Student: The target is 2-oxo-4-hydroxy-4-carboxy-5-ureidoimidazoline decarboxylase from Paenibacillus, and the binder is a 69-residue minibinder.

Target: MEMTQKPWQLWSKEEFLQQFGGLYEHSAWITEQAWEHQPFNNLQDMLNTMKNIVAESSQETQLTLLRQHPDLGTKIEMSEHSQSEQAGAGLTGLSAEQFEQLAELNRNYTEQYQFPFILAVKGKSTDQILESMRQRTGRSATEEFQTALGQVHTIAGLRLQMWAEERNLYRKQVE

Starting design: NNDDDEEKLREYRKEIDIQIMFIQMIKYLKKKLMKSKDPKEKEKLKKNIAEHEKILMKYMIKLIEKINQ

A model of the two together, with the target as the first chain:
Amino acid sequence: MEMTQKPWQLWSKEEFLQQFGGLYEHSAWITEQAWEHQPFNNLQDMLNTMKNIVAESSQETQLTLLRQHPDLGTKIEMSEHSQSEQAGAGLTGLSAEQFEQLAELNRNYTEQYQFPFILAVKGKSTDQILESMRQRTGRSATEEFQTALGQVHTIAGLRLQMWAEERNLYRKQVE
Amino acid sequence: NNDDDEEKLREYRKEIDIQIMFIQMIKYLKKKLMKSKDPKEKEKLKKNIAEHEKILMKYMIKLIEKINQ
């Protein structure tokens, strides 16, 4: 996919943080450190830089990043991105029984791992989301920690792609 | 003993977390009801809110019963 414009290359640090500081929930420090690697040639390079920043941070910092993500509606305050993504998957249209299943699965997961269940829910049905929660509960703590970090990065990537699509920064290749 | 009490507090907190999820969902549904102008949608929202409130009450009663043990 070819970029038609690279507006981020002209931004101040303040503009960069205003636009991208919310890619990771309550973790603008990732975006702030990524700024030091400007200019980015494309959004994938930017995302890869952010992934590396997280990967090089301490395990305690990574755990904090996970814990700052809202699980599927259990936290009192959710960021604008998280609320929109949950609504896009139809999670706000659940029956009371489906919502109870979600709440119980979320409690069991959080009890076991001590961080919230994190899943990029775009394009998934309610049943697929519930099944993912069942399958991921019971895995080793080390394996699930890495899976959860992967989902945080996937969510940030989807947010970045949506940001670019809203601004028509990509041009489809025509055959 | 203190270890027993701490374990009970963790169990109570888990039940409270589920109640908070239901309270947040009920608040969301009530906001949708207030904004809705479609009578069919309003009726469905009222039923959905009532079902969520019924389940919330179930969890509240469970917690009260645990405390009284």

How does it sit?

Tutor: The structures and binding changes here are all computed, not measured. On the binder's first helix, I18, M21, F22 and M25 cover the target's F99 and A103, while K14 and E15 pair with its E111 and R107. On the second, H52 and I55 rest on the target's A96, and K58 and Y59 meet its E100. Residues numbered above 69 always belong to the target. Each design is compared with the parent, the best so far.

Student: What do M21Y and Y59R do?

Tutor: They are expected to leave affinity about the same, so the parent stays. The binder sits differently: Y21 hydrogen-bonds to the target backbone at L91, G93 and L94, while R59 lacks the tyrosine's hydrogen bonds to E100 and E104. Gains and losses may cancel.

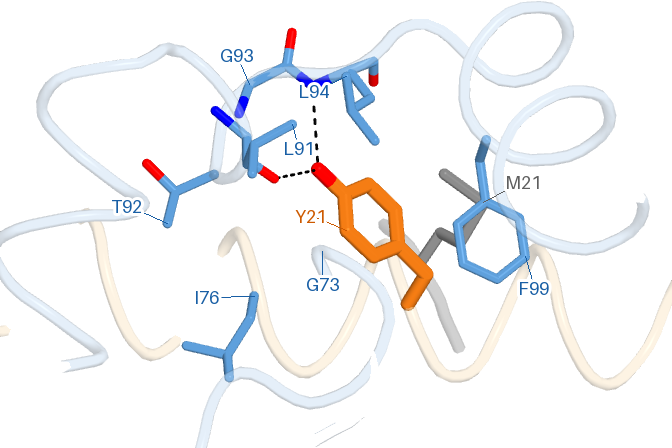
M21Y near the target's L91, L94 and F99, with the old binder overlaid on the new pose, the old side chain gray, the new orange and target residues blue. Each close-up shows one of several predicted models, with close polar atoms joined by dashes; the text counts only contacts that most of the models share.

Student: And Q24L?

Tutor: It is expected to enhance affinity greatly, and this becomes the parent. Glutamine packed against I76, whereas leucine only grazes G73, I76 and E77, so its own contacts hardly explain the gain. Elsewhere, the binder's D17 forms a salt bridge with R107 and M21 reaches L72, suggesting the helix settles better.

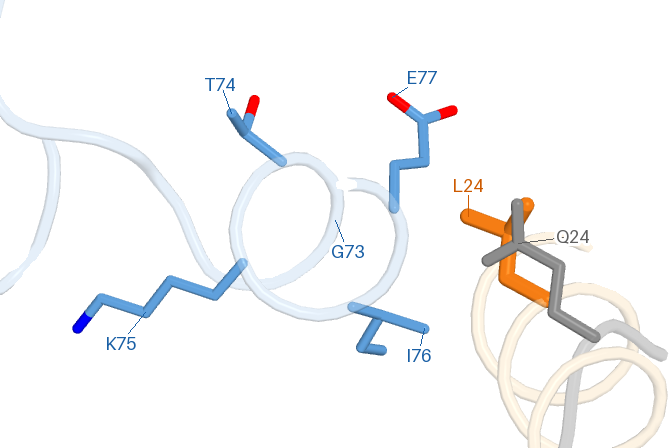
Q24L beside the target's G73, I76 and E77.

Student: What about L24Q with Y59H?

Tutor: The pair is expected to hurt. Histidine keeps a hydrogen bond to E100 but loses the one to E104, and the binder's M25 leaves L91. Undoing the leucine substitution probably contributes, though histidine may too.

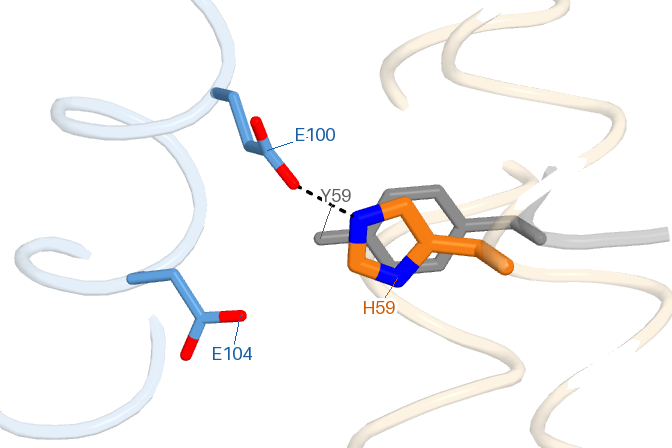
Y59H with the target's E100 and E104.

Student: Y28S with K31E?

Tutor: A large drop in affinity is expected, with no reliable pose. In the parent, Y28 lies against S79, E80 and T92, and K31 against E80. Serine removes the ring, and glutamate would face a like charge; either could matter.

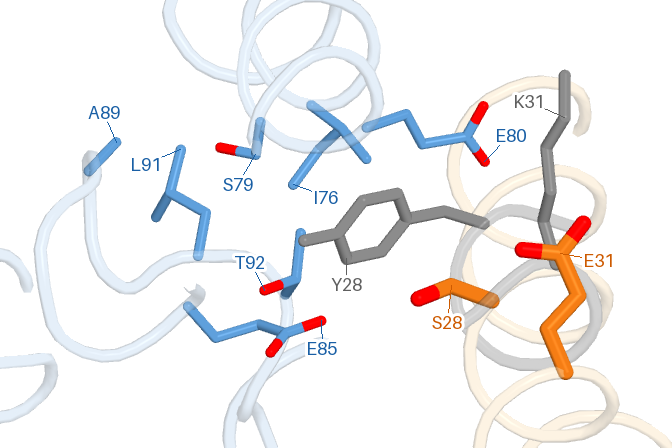
Y28S and K31E near the target's S79, E80 and T92.

Student: How do D17E and E51M fare?

Tutor: They are expected to hurt badly, leaving the binder's placement uncertain. Methionine should relieve repulsion between the binder's E51 and the target's E97, but the longer glutamate at 17 might upset the salt bridge to R107. Their effects can't be separated.

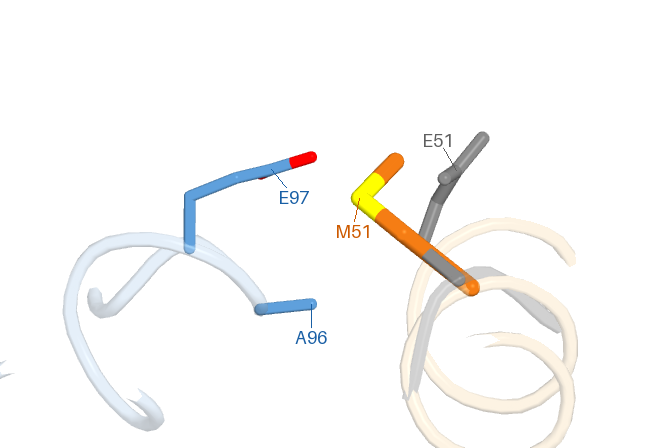
E51M near the target's A96 and E97, overlaid on the parent's pose.

Student: Suppose we take Y28Q and K58F.

Tutor: Affinity is expected to fall sharply, again without a convincing pose. Glutamine replaces a ring that packed broadly and hydrogen-bonded to the backbone of G88, and phenylalanine cannot keep lysine's salt bridge with E100.

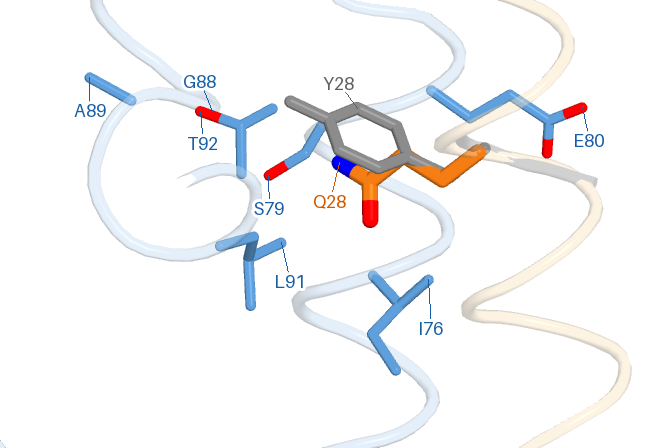
Y28Q near the target's S79, E80 and T92, overlaid on the parent's pose.

Student: What does M25R do?

Tutor: Little change is expected, so the parent stays. Methionine packed against L91 and F99. Arginine still lies on F99 and hydrogen-bonds to the backbone of L91 and T92, perhaps offsetting lost contacts such as that of the binder's M21 with L72.

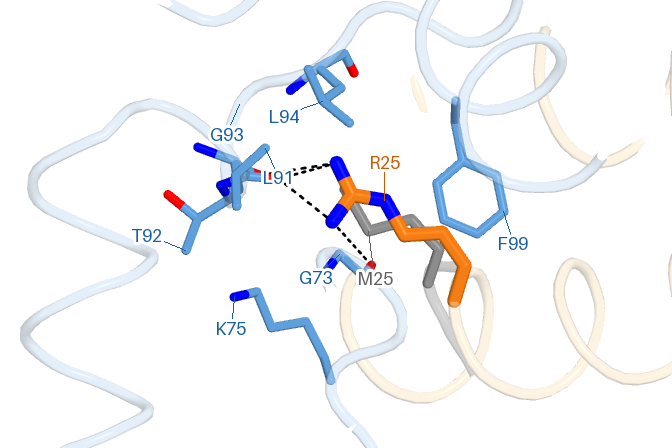
M25R with the target's L91, T92 and F99.

Student: And L24T?

Tutor: It is expected to reduce affinity. Threonine packs more closely on I76 and E77 than leucine did, but the binder's M21, M25 and Y28 lose touch with G73, L91 and S79, respectively. Position 24 may matter mainly through how it seats its neighbors.

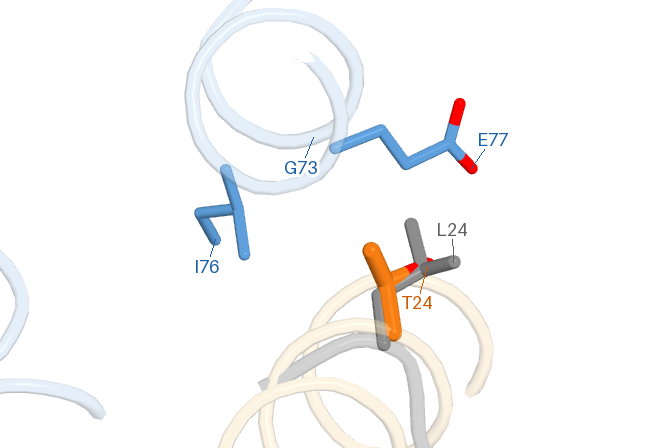
L24T beside the target's G73, I76 and E77.

Student: M25L together with K58Y?

Tutor: These are expected to hurt greatly, and no dependable pose emerges. Branched leucine may fit against L91 and F99 less well than a long, flexible side chain, and tyrosine gives up the charge pairing with E100.

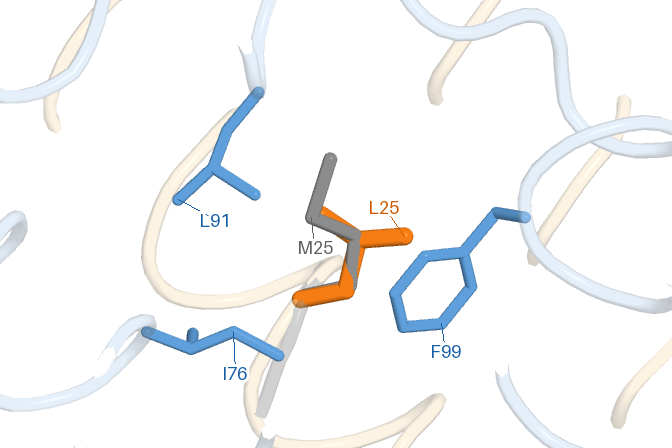
M25L near the target's I76, L91 and F99, overlaid on the parent's pose.

Student: What comes of R10I, K14R and K58M?

Tutor: Together they are expected to reduce affinity. I10 and M58 lose the old salt bridges to E111 and E100. R14 picks up E111 but brings its positive charge close to R107, whose bridge to the binder's D17 disappears.

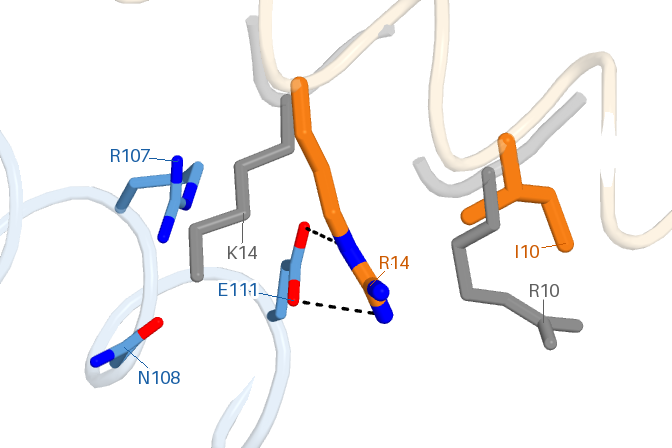
K14R and R10I near the target's R107 and E111.

Student: How about R13K with Y59R?

Tutor: This pair is expected to help, and the design becomes the parent. R59 turns tyrosine's hydrogen bonds with E100 and E104 into salt bridges, the likelier source of the gain, since K13 merely sits near the like-charged R107. Arginine made no such bridges alongside M21Y, so the pose seems to matter.

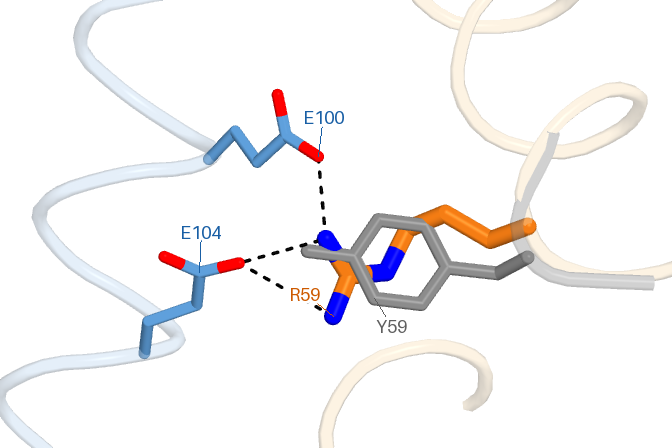
Y59R with the target's E100 and E104.

Student: And N1S?

Tutor: No real change is expected, and the parent stays. Neither side chain makes lasting contact with the target from this end of the binder.

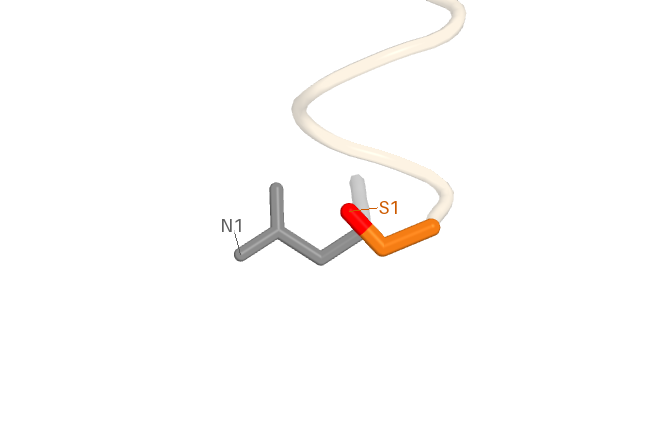
N1S, with no target residue near enough to draw.

Student: What about F22L with K31A?

Tutor: Expect a steep loss of affinity, with no trustworthy pose. Leucine replaces the ring lying on F99 and E100, and alanine removes lysine's hydrogen bond to the backbone of E80.

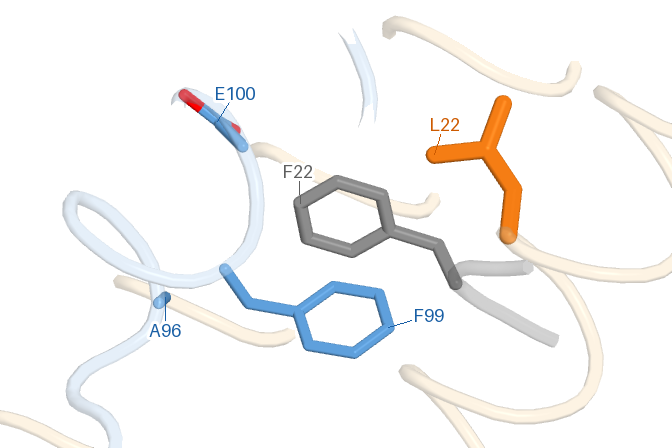
F22L near the target's A96, F99 and E100.

Student: And F22L alone?

Tutor: It too is expected to hurt badly, leaving the pose unresolved. This substitution is therefore sufficient without K31A, perhaps because leucine fits poorly against F99.

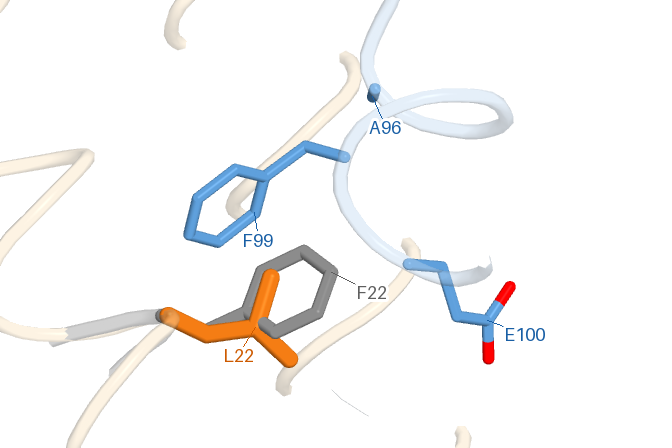
F22L near the target's F99 and E100, overlaid on the parent's pose.

Student: What of I18V, M21E and F22Y?

Tutor: They are expected to reduce affinity greatly, with no clear placement. Valine shortens a side chain packed on A103, E104 and R107, glutamate brings charge to nonpolar L72 and F99, and tyrosine adds a hydroxyl near E100. Burying the charge looks costly, but it isn't isolated.

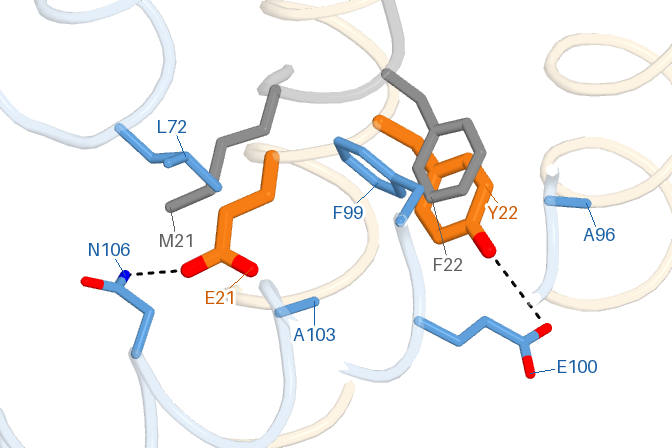
M21E and F22Y near the target's L72, F99, E100 and A103.

Student: How does F22I compare?

Tutor: Affinity is expected to stay much the same, so the parent remains. Isoleucine loses the contact with E100 but keeps F99, so a ring isn't essential. The contacts don't show why it is tolerated when leucine isn't.

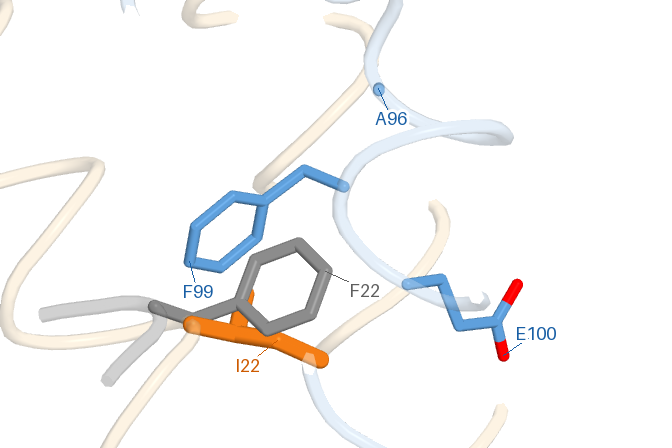
F22I with the target's A96, F99 and E100.

Student: And Y28S, K32R and K58R?

Tutor: The combination is expected to enhance affinity and is carried forward. R58 forms a salt bridge with E100, which K58 no longer held in the parent. R32 keeps lysine's hydrogen bond to T92 and adds packing there, possibly compensating for S28, which retains only E80 among tyrosine's partners. No substitution can take sole credit, but the earlier loss with Y28S may owe more to K31E.

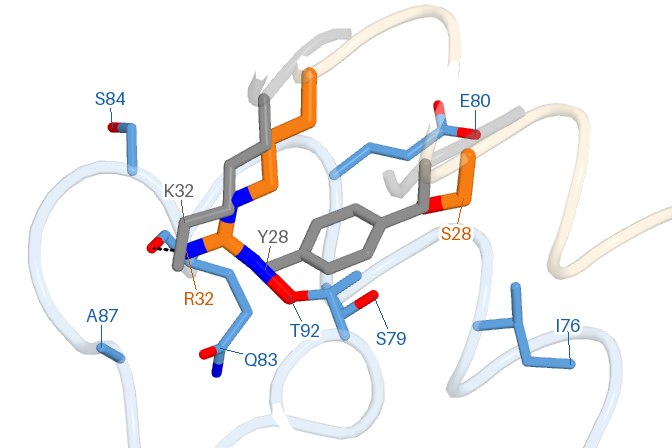
Y28S and K32R near the target's S79, E80 and T92.

Student: Which design is best overall?

Tutor: That one, carrying R13K, Q24L, Y28S, K32R, K58R and Y59R. It is predicted to bind far better than the start, with a confidently modelled interface.

Final design: NNDDDEEKLREYKKEIDIQIMFILMIKSLKKRLMKSKDPKEKEKLKKNIAEHEKILMRRMIKLIEKINQ

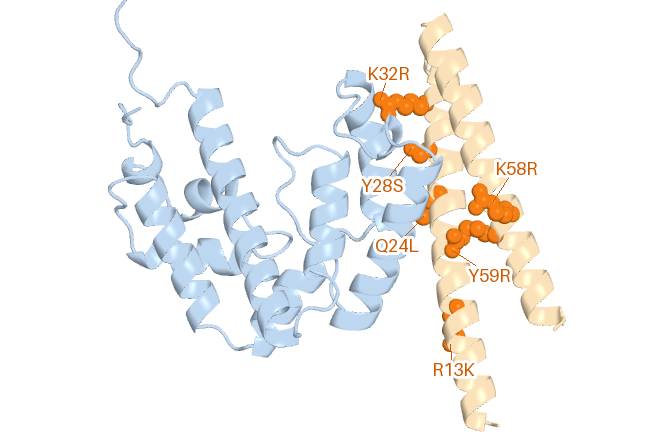
The final complex, with the target pale blue, the binder pale orange and side chains that differ from the start as orange spheres.

Student: So what does this target want from a binder?

Tutor: The predictions favor a largely nonpolar center, with the binder's I18, M21, F22 and M25 covering the target's A103, L72, F99 and L91, and H52 and I55 on A96. Shape counts: position 22 accepts phenylalanine or isoleucine, 25 accepts methionine or arginine, and leucine does best of those tried at 24, beside I76.

Around that center they favor complementary charges: arginines at 58 and 59 for E100 and E104, aspartate at 17 for R107, and lysine at 31 for E80. Arginine at 32 suits T92, and 28 can be small in that company.

They disfavor leucine at 22 and glutamine or threonine at 24. Acidic residues at 21 or 31 and uncharged ones at 58 also look worth avoiding, though these appear only alongside other substitutions.